Minibinder variants against a transglycosylase SLT domain-containing protein

The target is a transglycosylase SLT domain-containing protein from Acetobacteraceae.

Target sequence: MKIANDYGLDVGQLKHVIITPALKSLGLDGEAAVNLVTGTALAESHARYVQQINGPALGLWQMEPATHKDIWQNYLHYKPDLVAKLTFIMNGQERESQLMHNLAYGAALCRILYLRSKEPLPDAKDAVALSAYHKQVYNTQLGKANPQTNIPHFAAAIAA

Starting binder: PSKEEIEKLKEILEEMEEASEKGDQKEVVKLARIFFSRNGILYLAETLEEFLEETPDSDHIMKWFIRVAKHYIKMLE

This is the structural model for those sequences.
């Protein structure tokens, strides 16, 4: 096995042991969703960093505390069925800190952020489209993501 | 969880519904803390408190939380 992209976690284990069960417990799985959330962790942190170096973002999906609070206050506030499902992923720790130390919660919140978009998910096996979707929806504003350079991350997520 | 534990949660939910109908926010929060403390998810009660502080429509927030608790019990069954 070669270390091609310097990923921290084994991508197959991240995808199949952590992300897939987390999304399934929310009823938000599907091949496209799983590949998108997996690829997002690879693009955002190389599945290596649970805390941003020199910044506020938290967890493998690099979610900012302000974004996390906005999801609860302005989206989940209107989704009691989804919140009930999310409680089975959550543990007894503080809500925000779970982005760092509860990988299933981090995956769930990443998926929920994408769920807020009215844009349909791209084809599950189209790494170019998945990377563009990540840039458009997840890493949108002054984020420095280049969708072209992220394509290999989404290709790795698809192949895992 | 046992059938007995689920029935206890249902009793707490009925008390929350009664308190909500009276507009008794303090009692709903108290019962929410009991409801989720037995299941290790105290932070949903703290979320209820945040939402109540944030919005003047406390009736909506209490009803939202009661729906969360109902869905939670249904998933346990």
């Amino acid at each position: 096995m070669k270390i091609a992209n310097d990923y921290g976690l084994d991508v197959g284990q991240l995808k199949h042991v952590i992300i897939t069960p987390a999304l399934k417990s929310l009823g938000l799985d599907g091949e496209a969703a799983v590949n998108l959330v997996t690829g997002t962790a690879l693009a955002e942190s190389h599945a290596r960093y649970v805390q941003q170096i020199n910044g506020p973002a938290l967890g493998l999906w690099q979610m900012e505390p302000a974004t996390h609070k906005d999801i609860w206050q302005n989206y989940l506030h209107y989704k009691p069925d989804l919140v009930a499902k999310l409680t089975f992923i959550m543990n007894g720790q503080e809500r925000e800190s779970q982005l760092m130390h509860n990988l299933a919660y981090g995956a769930a919140l990443c998926r929920i952020l994408y769920l807020r978009s009215k844009e349909p998910l791209p084809d599950a096996k189209d790494a170019v489209a998945l990377s563009a979707y990540h840039k458009q929806v997840y890493n949108t504003q002054l984020g420095k993501a280049n969708p072209q350079t992220n394509i290999p991350h989404f290709a790795a997520a698809i192949a895992a | 969880p046992s059938k007995e534990e689920i029935e206890k949660l249902k009793e707490i939910l009925e008390e929350m519904e009664e308190a909500s109908e009276k507009g008794d926010q303090k009692e709903v929060v108290k019962l929410a803390r009991i409801f989720f403390s037995r299941n290790g998810i105290l932070y949903l009660a703290e979320t209820l408190e945040e939402f109540l502080e944030e919005t003047p429509d406390s009736d909506h927030i209490m009803k939202w939380f009661i729906r969360v608790a109902k869905h939670y019990i249904k998933m346990l069954e």

Every structure and binding change described here is predicted by computation rather than measured.

Round 1 makes Ile41Met in a binder loop, where the isoleucine rests against the target's Thr87. Under this mutation, the interface is predicted to become much weaker. The variant has no reliable placement on the target, so its contacts are unknown. Perhaps the loop needs a compact, branched side chain and methionine is too flexible.

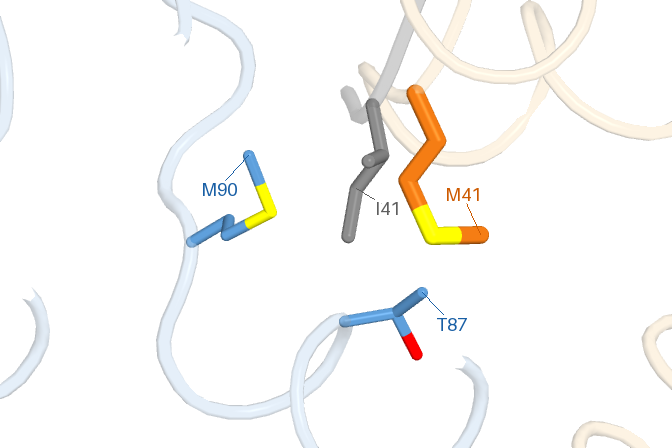
Ile41Met near target Thr87 and Met90, with the old side chain in gray, the new one in orange and target residues in blue. Here and below, any dashes link polar atoms that lie close in one sampled model; a bond that most other predictions lack is treated as absent in the text.

Round 2 tries His71Ile in the binder's helix 4. The histidine lies against target Pro80 and Asp81 and hydrogen bonds to the aspartate. After the mutation, the binder is expected to bind much as before, and the parent stays. Isoleucine touches both residues and adds target Ala84, while binder Glu54 gains a salt bridge to target Lys69. These gains may simply offset the lost hydrogen bond.

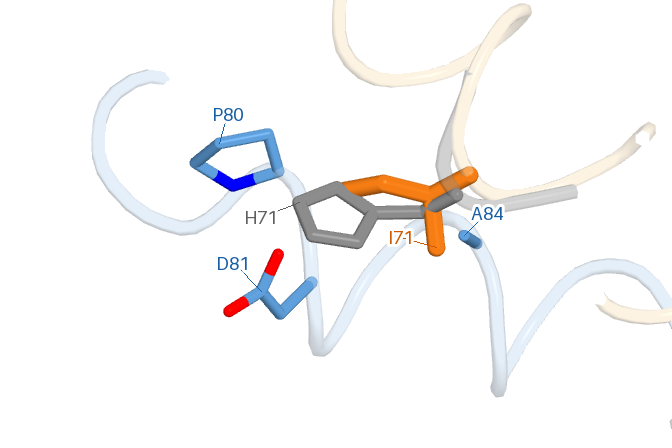
His71Ile beside target Pro80, Asp81 and Ala84.

Round 3, Val68Trp, replaces a helix 4 valine that sits against target Pro80 and Val83. Predicted binding is worse than the parent's. No dependable bound structure emerges, but an indole is plausibly too large for the space between the two proteins' helices.

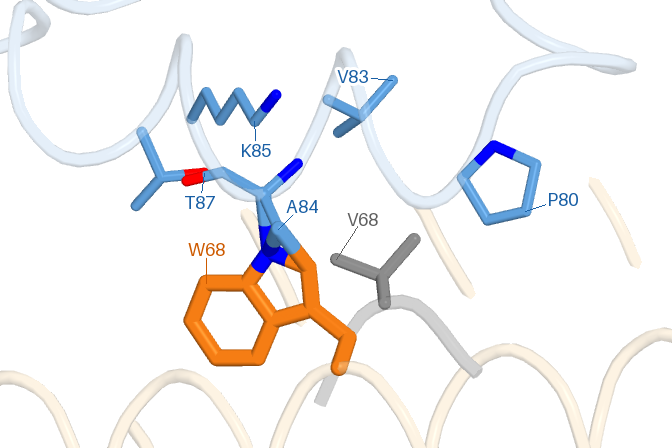
Val68Trp among target Pro80, Val83, Ala84, Lys85 and Thr87.

Round 4 brings Phe51Leu to the binder's helix 3, where the ring meets target Trp72, Gln73 and His77. With leucine, the modelled interface becomes weaker. The binder's placement is uncertain, so I can only infer that a smaller aliphatic group replaces a flat ring poorly beside tryptophan and histidine.

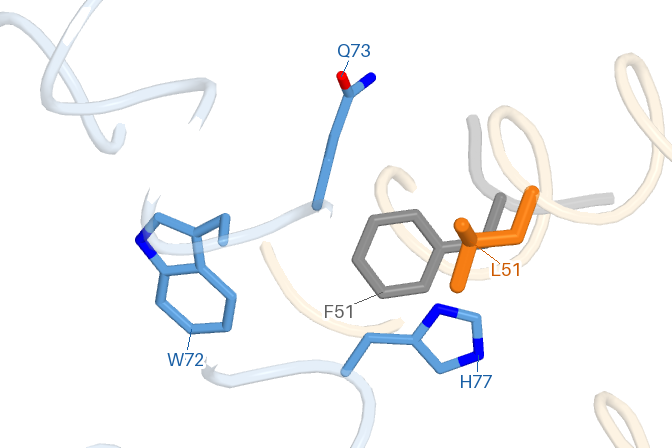
Phe51Leu with target Trp72, Gln73 and His77.

Round 5 is Glu54Val, farther along helix 3, at a glutamate that hydrogen bonds to target Gln73. Afterward, the binder is predicted to bind far more loosely. There is no trustworthy complex to inspect. The hydrogen bond need not be the cause, since valine branches at its beta carbon and may sit badly in this helix.

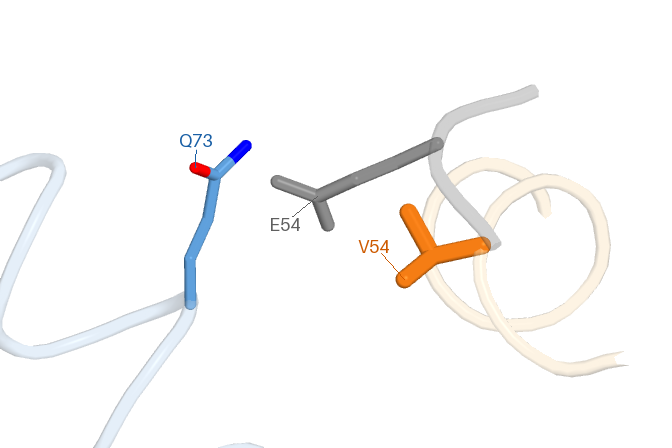
Glu54Val next to target Gln73.

Round 6 makes Trp64Ser in helix 4. The tryptophan covers target His77, Pro80 and Val83 and hydrogen bonds to the target backbone at Leu76 and His77. Computed binding is far worse than the parent's. The variant cannot be placed with confidence, presumably because serine supplies neither the indole's broad surface nor its reach.

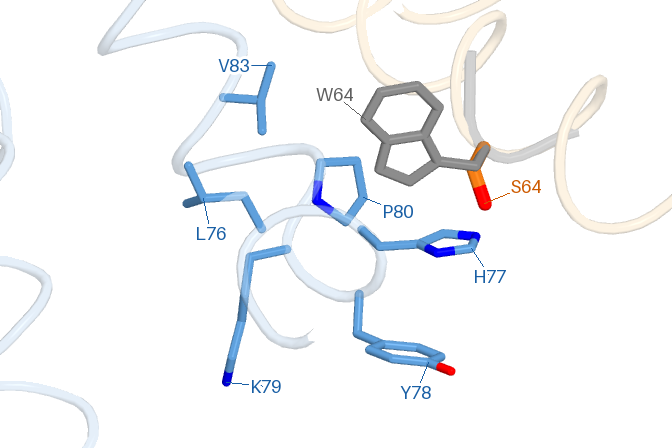
Trp64Ser laid onto the parent's pose, with target Leu76 through Pro80 and Val83.

Round 7 tries Tyr43Trp near the start of helix 3. The tyrosine lies along a target loop at Gly92, Gln93 and Glu94, hydrogen bonding to the Glu94 backbone. Under this mutation, the predicted interface becomes stronger, and the variant becomes the parent. Binder Trp43 gives up Glu94 but keeps the other two, adds target Trp72, Leu86, Thr87, Met90, Asn91 and Arg95, and forms a main-chain hydrogen bond with Gly92. Binder Glu54 gains a salt bridge to target Lys69, while binder Leu44 leaves target Trp72. The larger ring seems to fill the space between the target's loop and helices more completely.

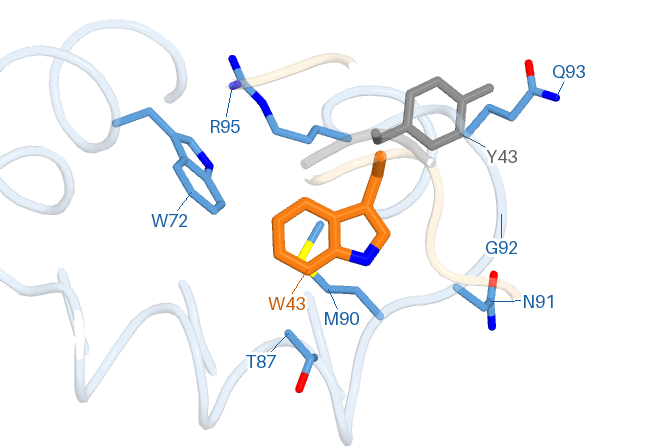
Tyr43Trp among target Trp72, Thr87, Met90 through Gln93, and Arg95.

Round 8 is His60Ser in helix 4. In this parent, the histidine touches target His77 and Tyr78 and hydrogen bonds to the former. After the change, the binder is expected to bind about as before, so the histidine stays. Serine makes no lasting target contact, but binder Glu50 picks up a hydrogen bond to target Gln73, which may compensate.

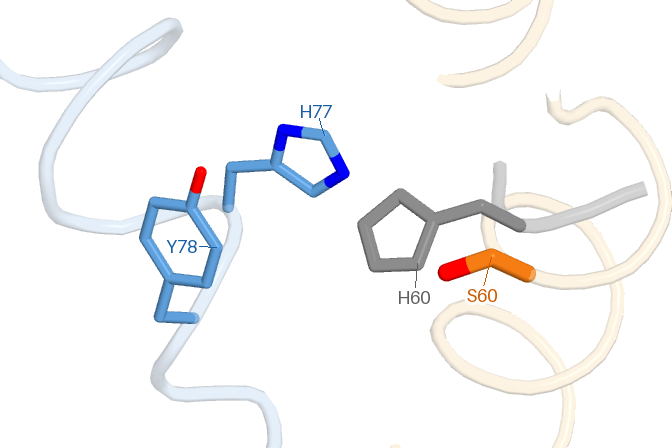
His60Ser beside target His77 and Tyr78.

Round 9 makes His71Val, at a histidine now touching target Pro80, Asp81 and Ala84. Predicted binding is better than the parent's, and valine is carried forward. It contacts only Ala84, while binder Arg67 gains a salt bridge to target Asp81. A small nonpolar group may suit the alanine while leaving the aspartate free for the arginine. The longer isoleucine gave no gain, though on a different parent.

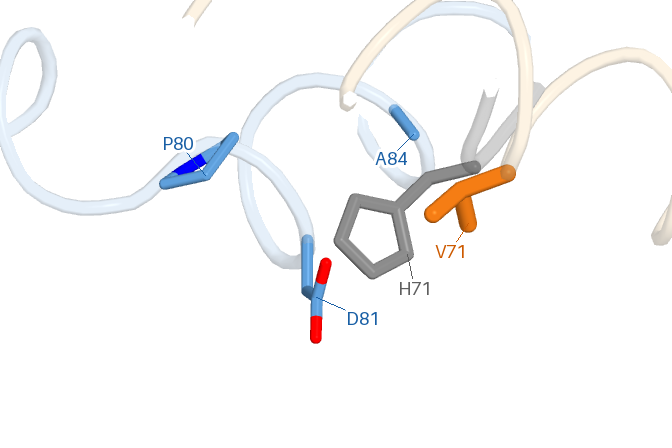
His71Val with target Pro80, Asp81 and Ala84.

Round 10 tries His60Thr, where the histidine currently touches only target Tyr78. With threonine, the interface is predicted to become much weaker. The new residue has no persistent target contact, and binder Trp43 loses its packing against target Gly92. Serine also gave up the local contacts without penalty, so their loss does not explain this drop.

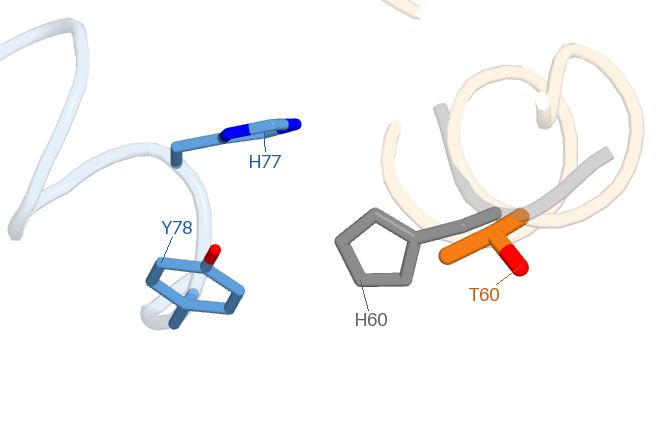
His60Thr near target His77 and Tyr78.

Round 11, Ile61Thr, changes a helix 4 isoleucine that leans on target His77. After this mutation, the binder is predicted to bind far more tightly, giving a new parent. Threonine keeps the contact and adds a hydrogen bond to the same histidine. It probably suits a polar ring by offering a hydroxyl while retaining a methyl group for packing.

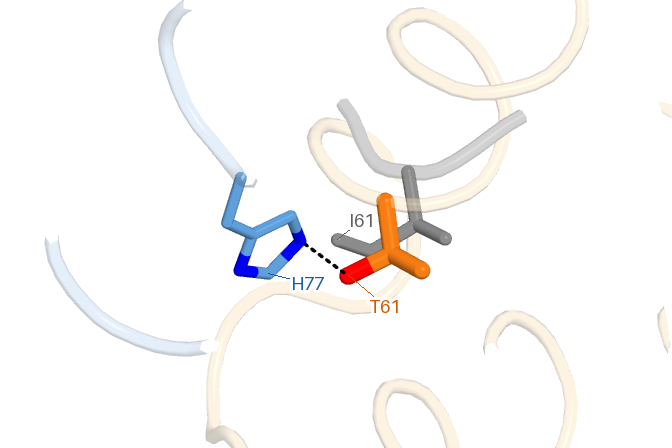
Ile61Thr beside target His77.

Round 12 makes Phe51Asn, at the ring that still meets target Trp72, Gln73 and His77. Modelled binding is far worse than the parent's, and no reliable complex results. Taken with leucine, this suggests that the patch needs a broad aromatic face, which a small polar amide cannot supply.

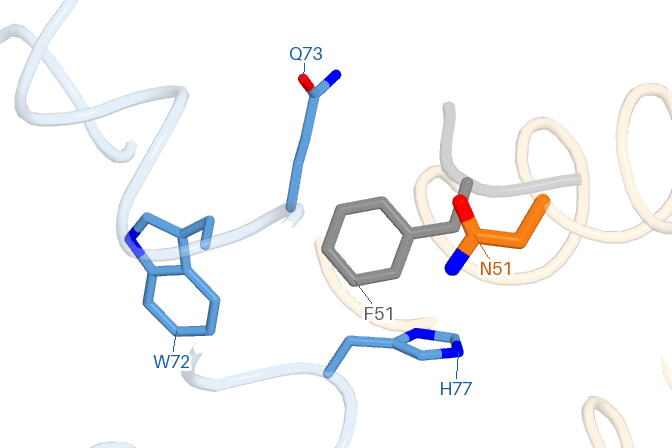
Phe51Asn with target Trp72, Gln73 and His77.

Round 13 is Thr61Asn, replacing the threonine that both touches and hydrogen bonds to target His77. Under this mutation, the computed interface becomes weaker. Asparagine keeps a hydrogen bond but loses the packing. Isoleucine and asparagine each offer one of these interactions, so threonine's advantage appears to lie in providing both.

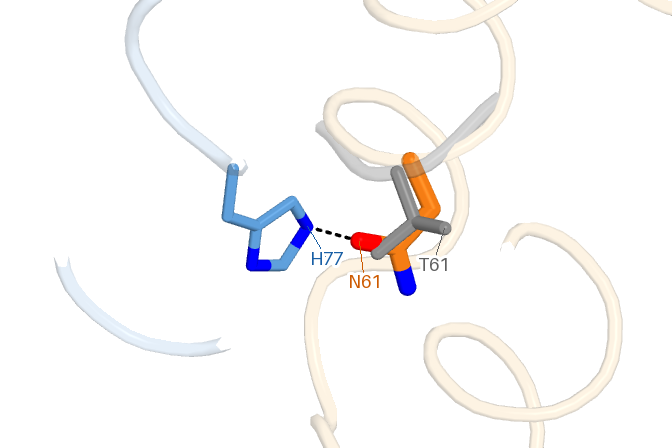
Thr61Asn next to target His77.

Round 14 tries His60Ile. Here the histidine contacts target His77 and Tyr78 and hydrogen bonds to the His77 backbone. Afterward, the binder is expected to bind much as before, and the parent is retained. Isoleucine only grazes Tyr78, again suggesting that the histidine's contacts are dispensable. Since isoleucine is also beta-branched, branching alone cannot account for the threonine result at this position.

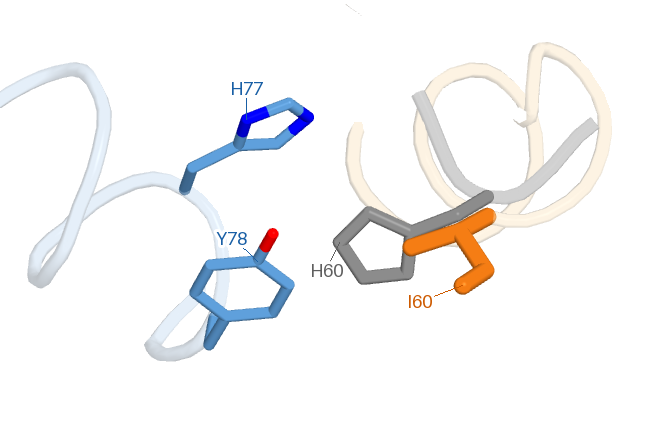
His60Ile with target His77 and Tyr78.

Round 15 puts Leu44His into helix 3, where the leucine just brushes target Val83 and Thr87. Predicted binding is far worse than the parent's. Histidine finds no stable partner on the target. Binder Gly40 loses its main-chain hydrogen bond with target Gly92, and binder Trp43 loses both its contact with target Trp72 and its hydrogen bond to the target's Asn91 backbone. Binder Glu54 does gain packing against target Gln73. The leucine may matter mainly as nonpolar support that holds its neighbors in place.

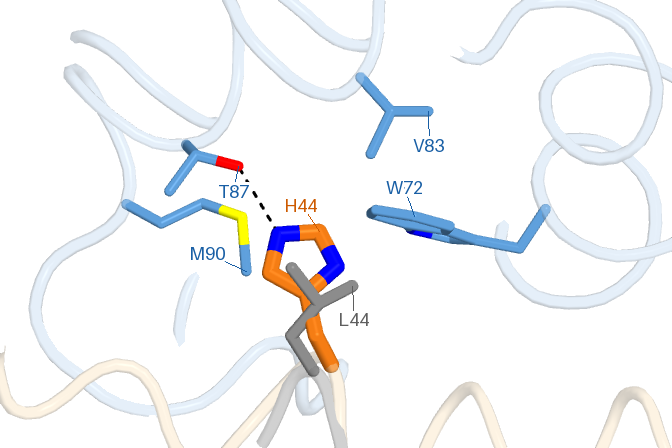
Leu44His among target Trp72, Val83, Thr87 and Met90.

Round 16 makes Thr47Tyr, one helical turn along, where threonine touches target Trp72 and hydrogen bonds to target Arg95. With tyrosine, the modelled interface becomes much weaker. The ring contacts both residues but lacks the hydrogen bond. Binder Phe51 comes away from target Trp72 and Gln73, binder Trp43 loses its bond to the target's Asn91 backbone, and binder Glu46 approaches the like-charged target Glu94. The added bulk probably shifts helix 3 out of position.

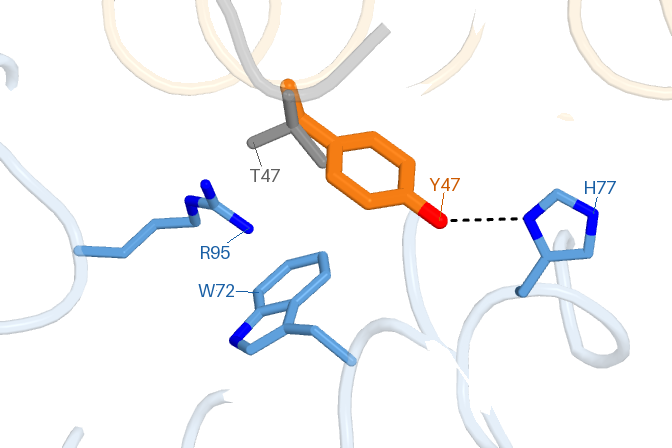
Thr47Tyr with target Trp72, His77 and Arg95.

Round 17, Glu54Ala, replaces a glutamate that now has a salt bridge to target Lys69 as well as its hydrogen bond to target Gln73. After the mutation, the binder is predicted to bind about as before, and the parent stays. Alanine makes no sustained target contact, so those polar links seem to add little net benefit. Because alanine favors helices, this fits the idea that valine's shape caused the earlier loss.

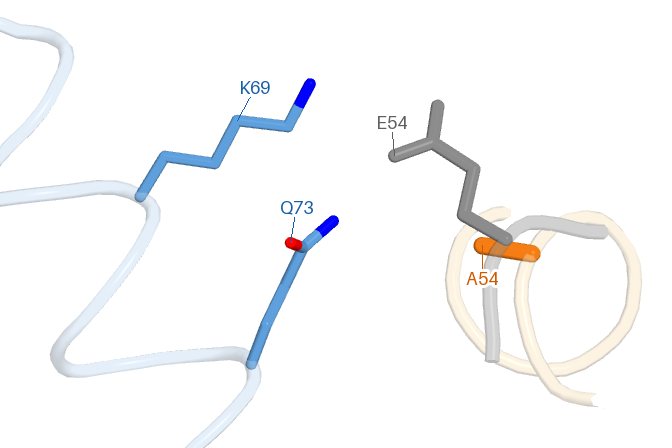
Glu54Ala near target Lys69 and Gln73.

Round 18 tries Trp64Leu, at the indole that spans target His77, Pro80 and Val83 and bonds to the backbone of target Leu76 and His77. Computed binding is far worse than the parent's. Leucine still reaches His77 and Pro80 but loses Val83 and the hydrogen bonding. Hydrophobicity alone appears insufficient, and the serine and leucine results together point to the indole's size, its NH donor, or both.

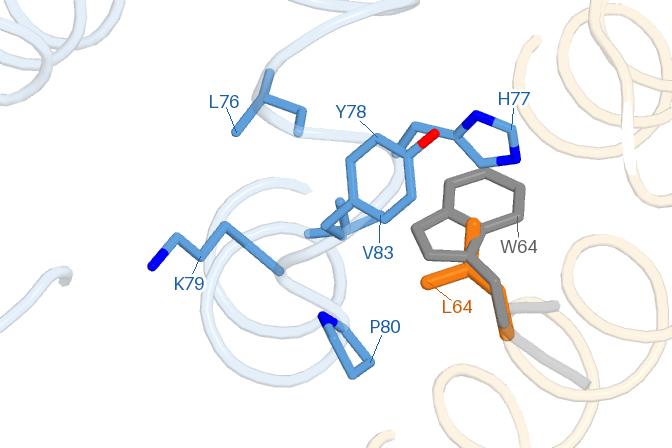
Trp64Leu beside target Leu76 through Pro80 and Val83.

Round 19 makes Phe36Ser in the binder's helix 2, where the phenylalanine has no consistent target contact. Under this mutation, the predicted interface becomes stronger, and serine is kept. It does not engage the target either, but binder Leu42 gains a main-chain hydrogen bond with target Gly92 and contact with target Gln93. Binder Trp43 trades its hydrogen bond to target Asn91 for packing, and binder Trp64 loses its bond to the target's His77 backbone. The effect looks indirect, perhaps letting the start of helix 3 settle against the target loop.

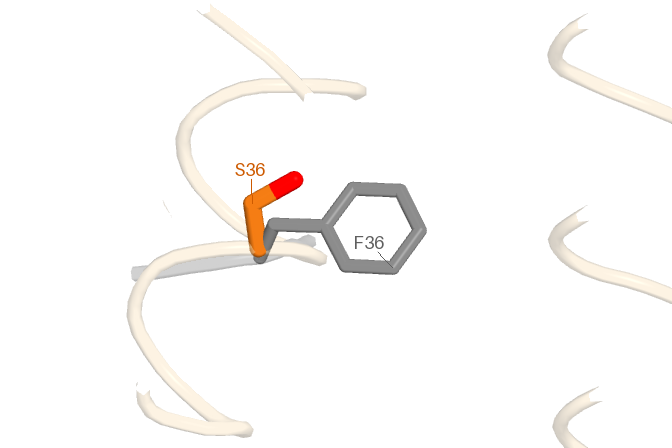
Phe36Ser, with no target residue close enough to be drawn.

The best design overall carries Phe36Ser+Tyr43Trp+Ile61Thr+His71Val. It is predicted to bind far better than the starting binder, and its interface is modelled with confidence.

Final binder: PSKEEIEKLKEILEEMEEASEKGDQKEVVKLARIFSSRNGILWLAETLEEFLEETPDSDHTMKWFIRVAKVYIKMLE

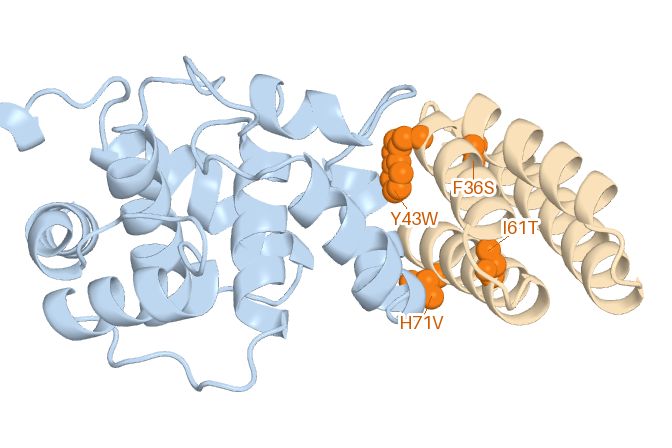
The whole final complex, with the target in pale blue, the binder in pale orange and side chains that differ from the start as orange spheres.

Against this target, the predictions favor aromatic anchors at binder positions 43, 51 and 64. Tryptophan at 43 spans from target Trp72 and Thr87 to the loop around Gly92, phenylalanine at 51 meets target Trp72, Gln73 and His77, and tryptophan at 64 covers target His77, Pro80 and Val83 while hydrogen bonding to the backbone.

Around these anchors they favor modest side chains on the binder: threonine at 61 to hydrogen bond with target His77, threonine at 47 beside target Trp72 and Arg95, and valines at 68 and 71 against the target helix bearing Ala84. Binder Ile41 and Leu44 are worth keeping despite their sparse contacts, and serine is preferred to phenylalanine at 36, off the interface.

The predictions disfavor shrinking the anchors, placing large rings at binder positions 47 or 68, and using methionine at 41, histidine at 44 or asparagine at 61. Binder positions 54 and 60 can give up their polar contacts at little predicted cost, but the replacement still matters: alanine at 54 and serine or isoleucine at 60 are tolerated, whereas valine at 54 and threonine at 60 are strongly disfavored.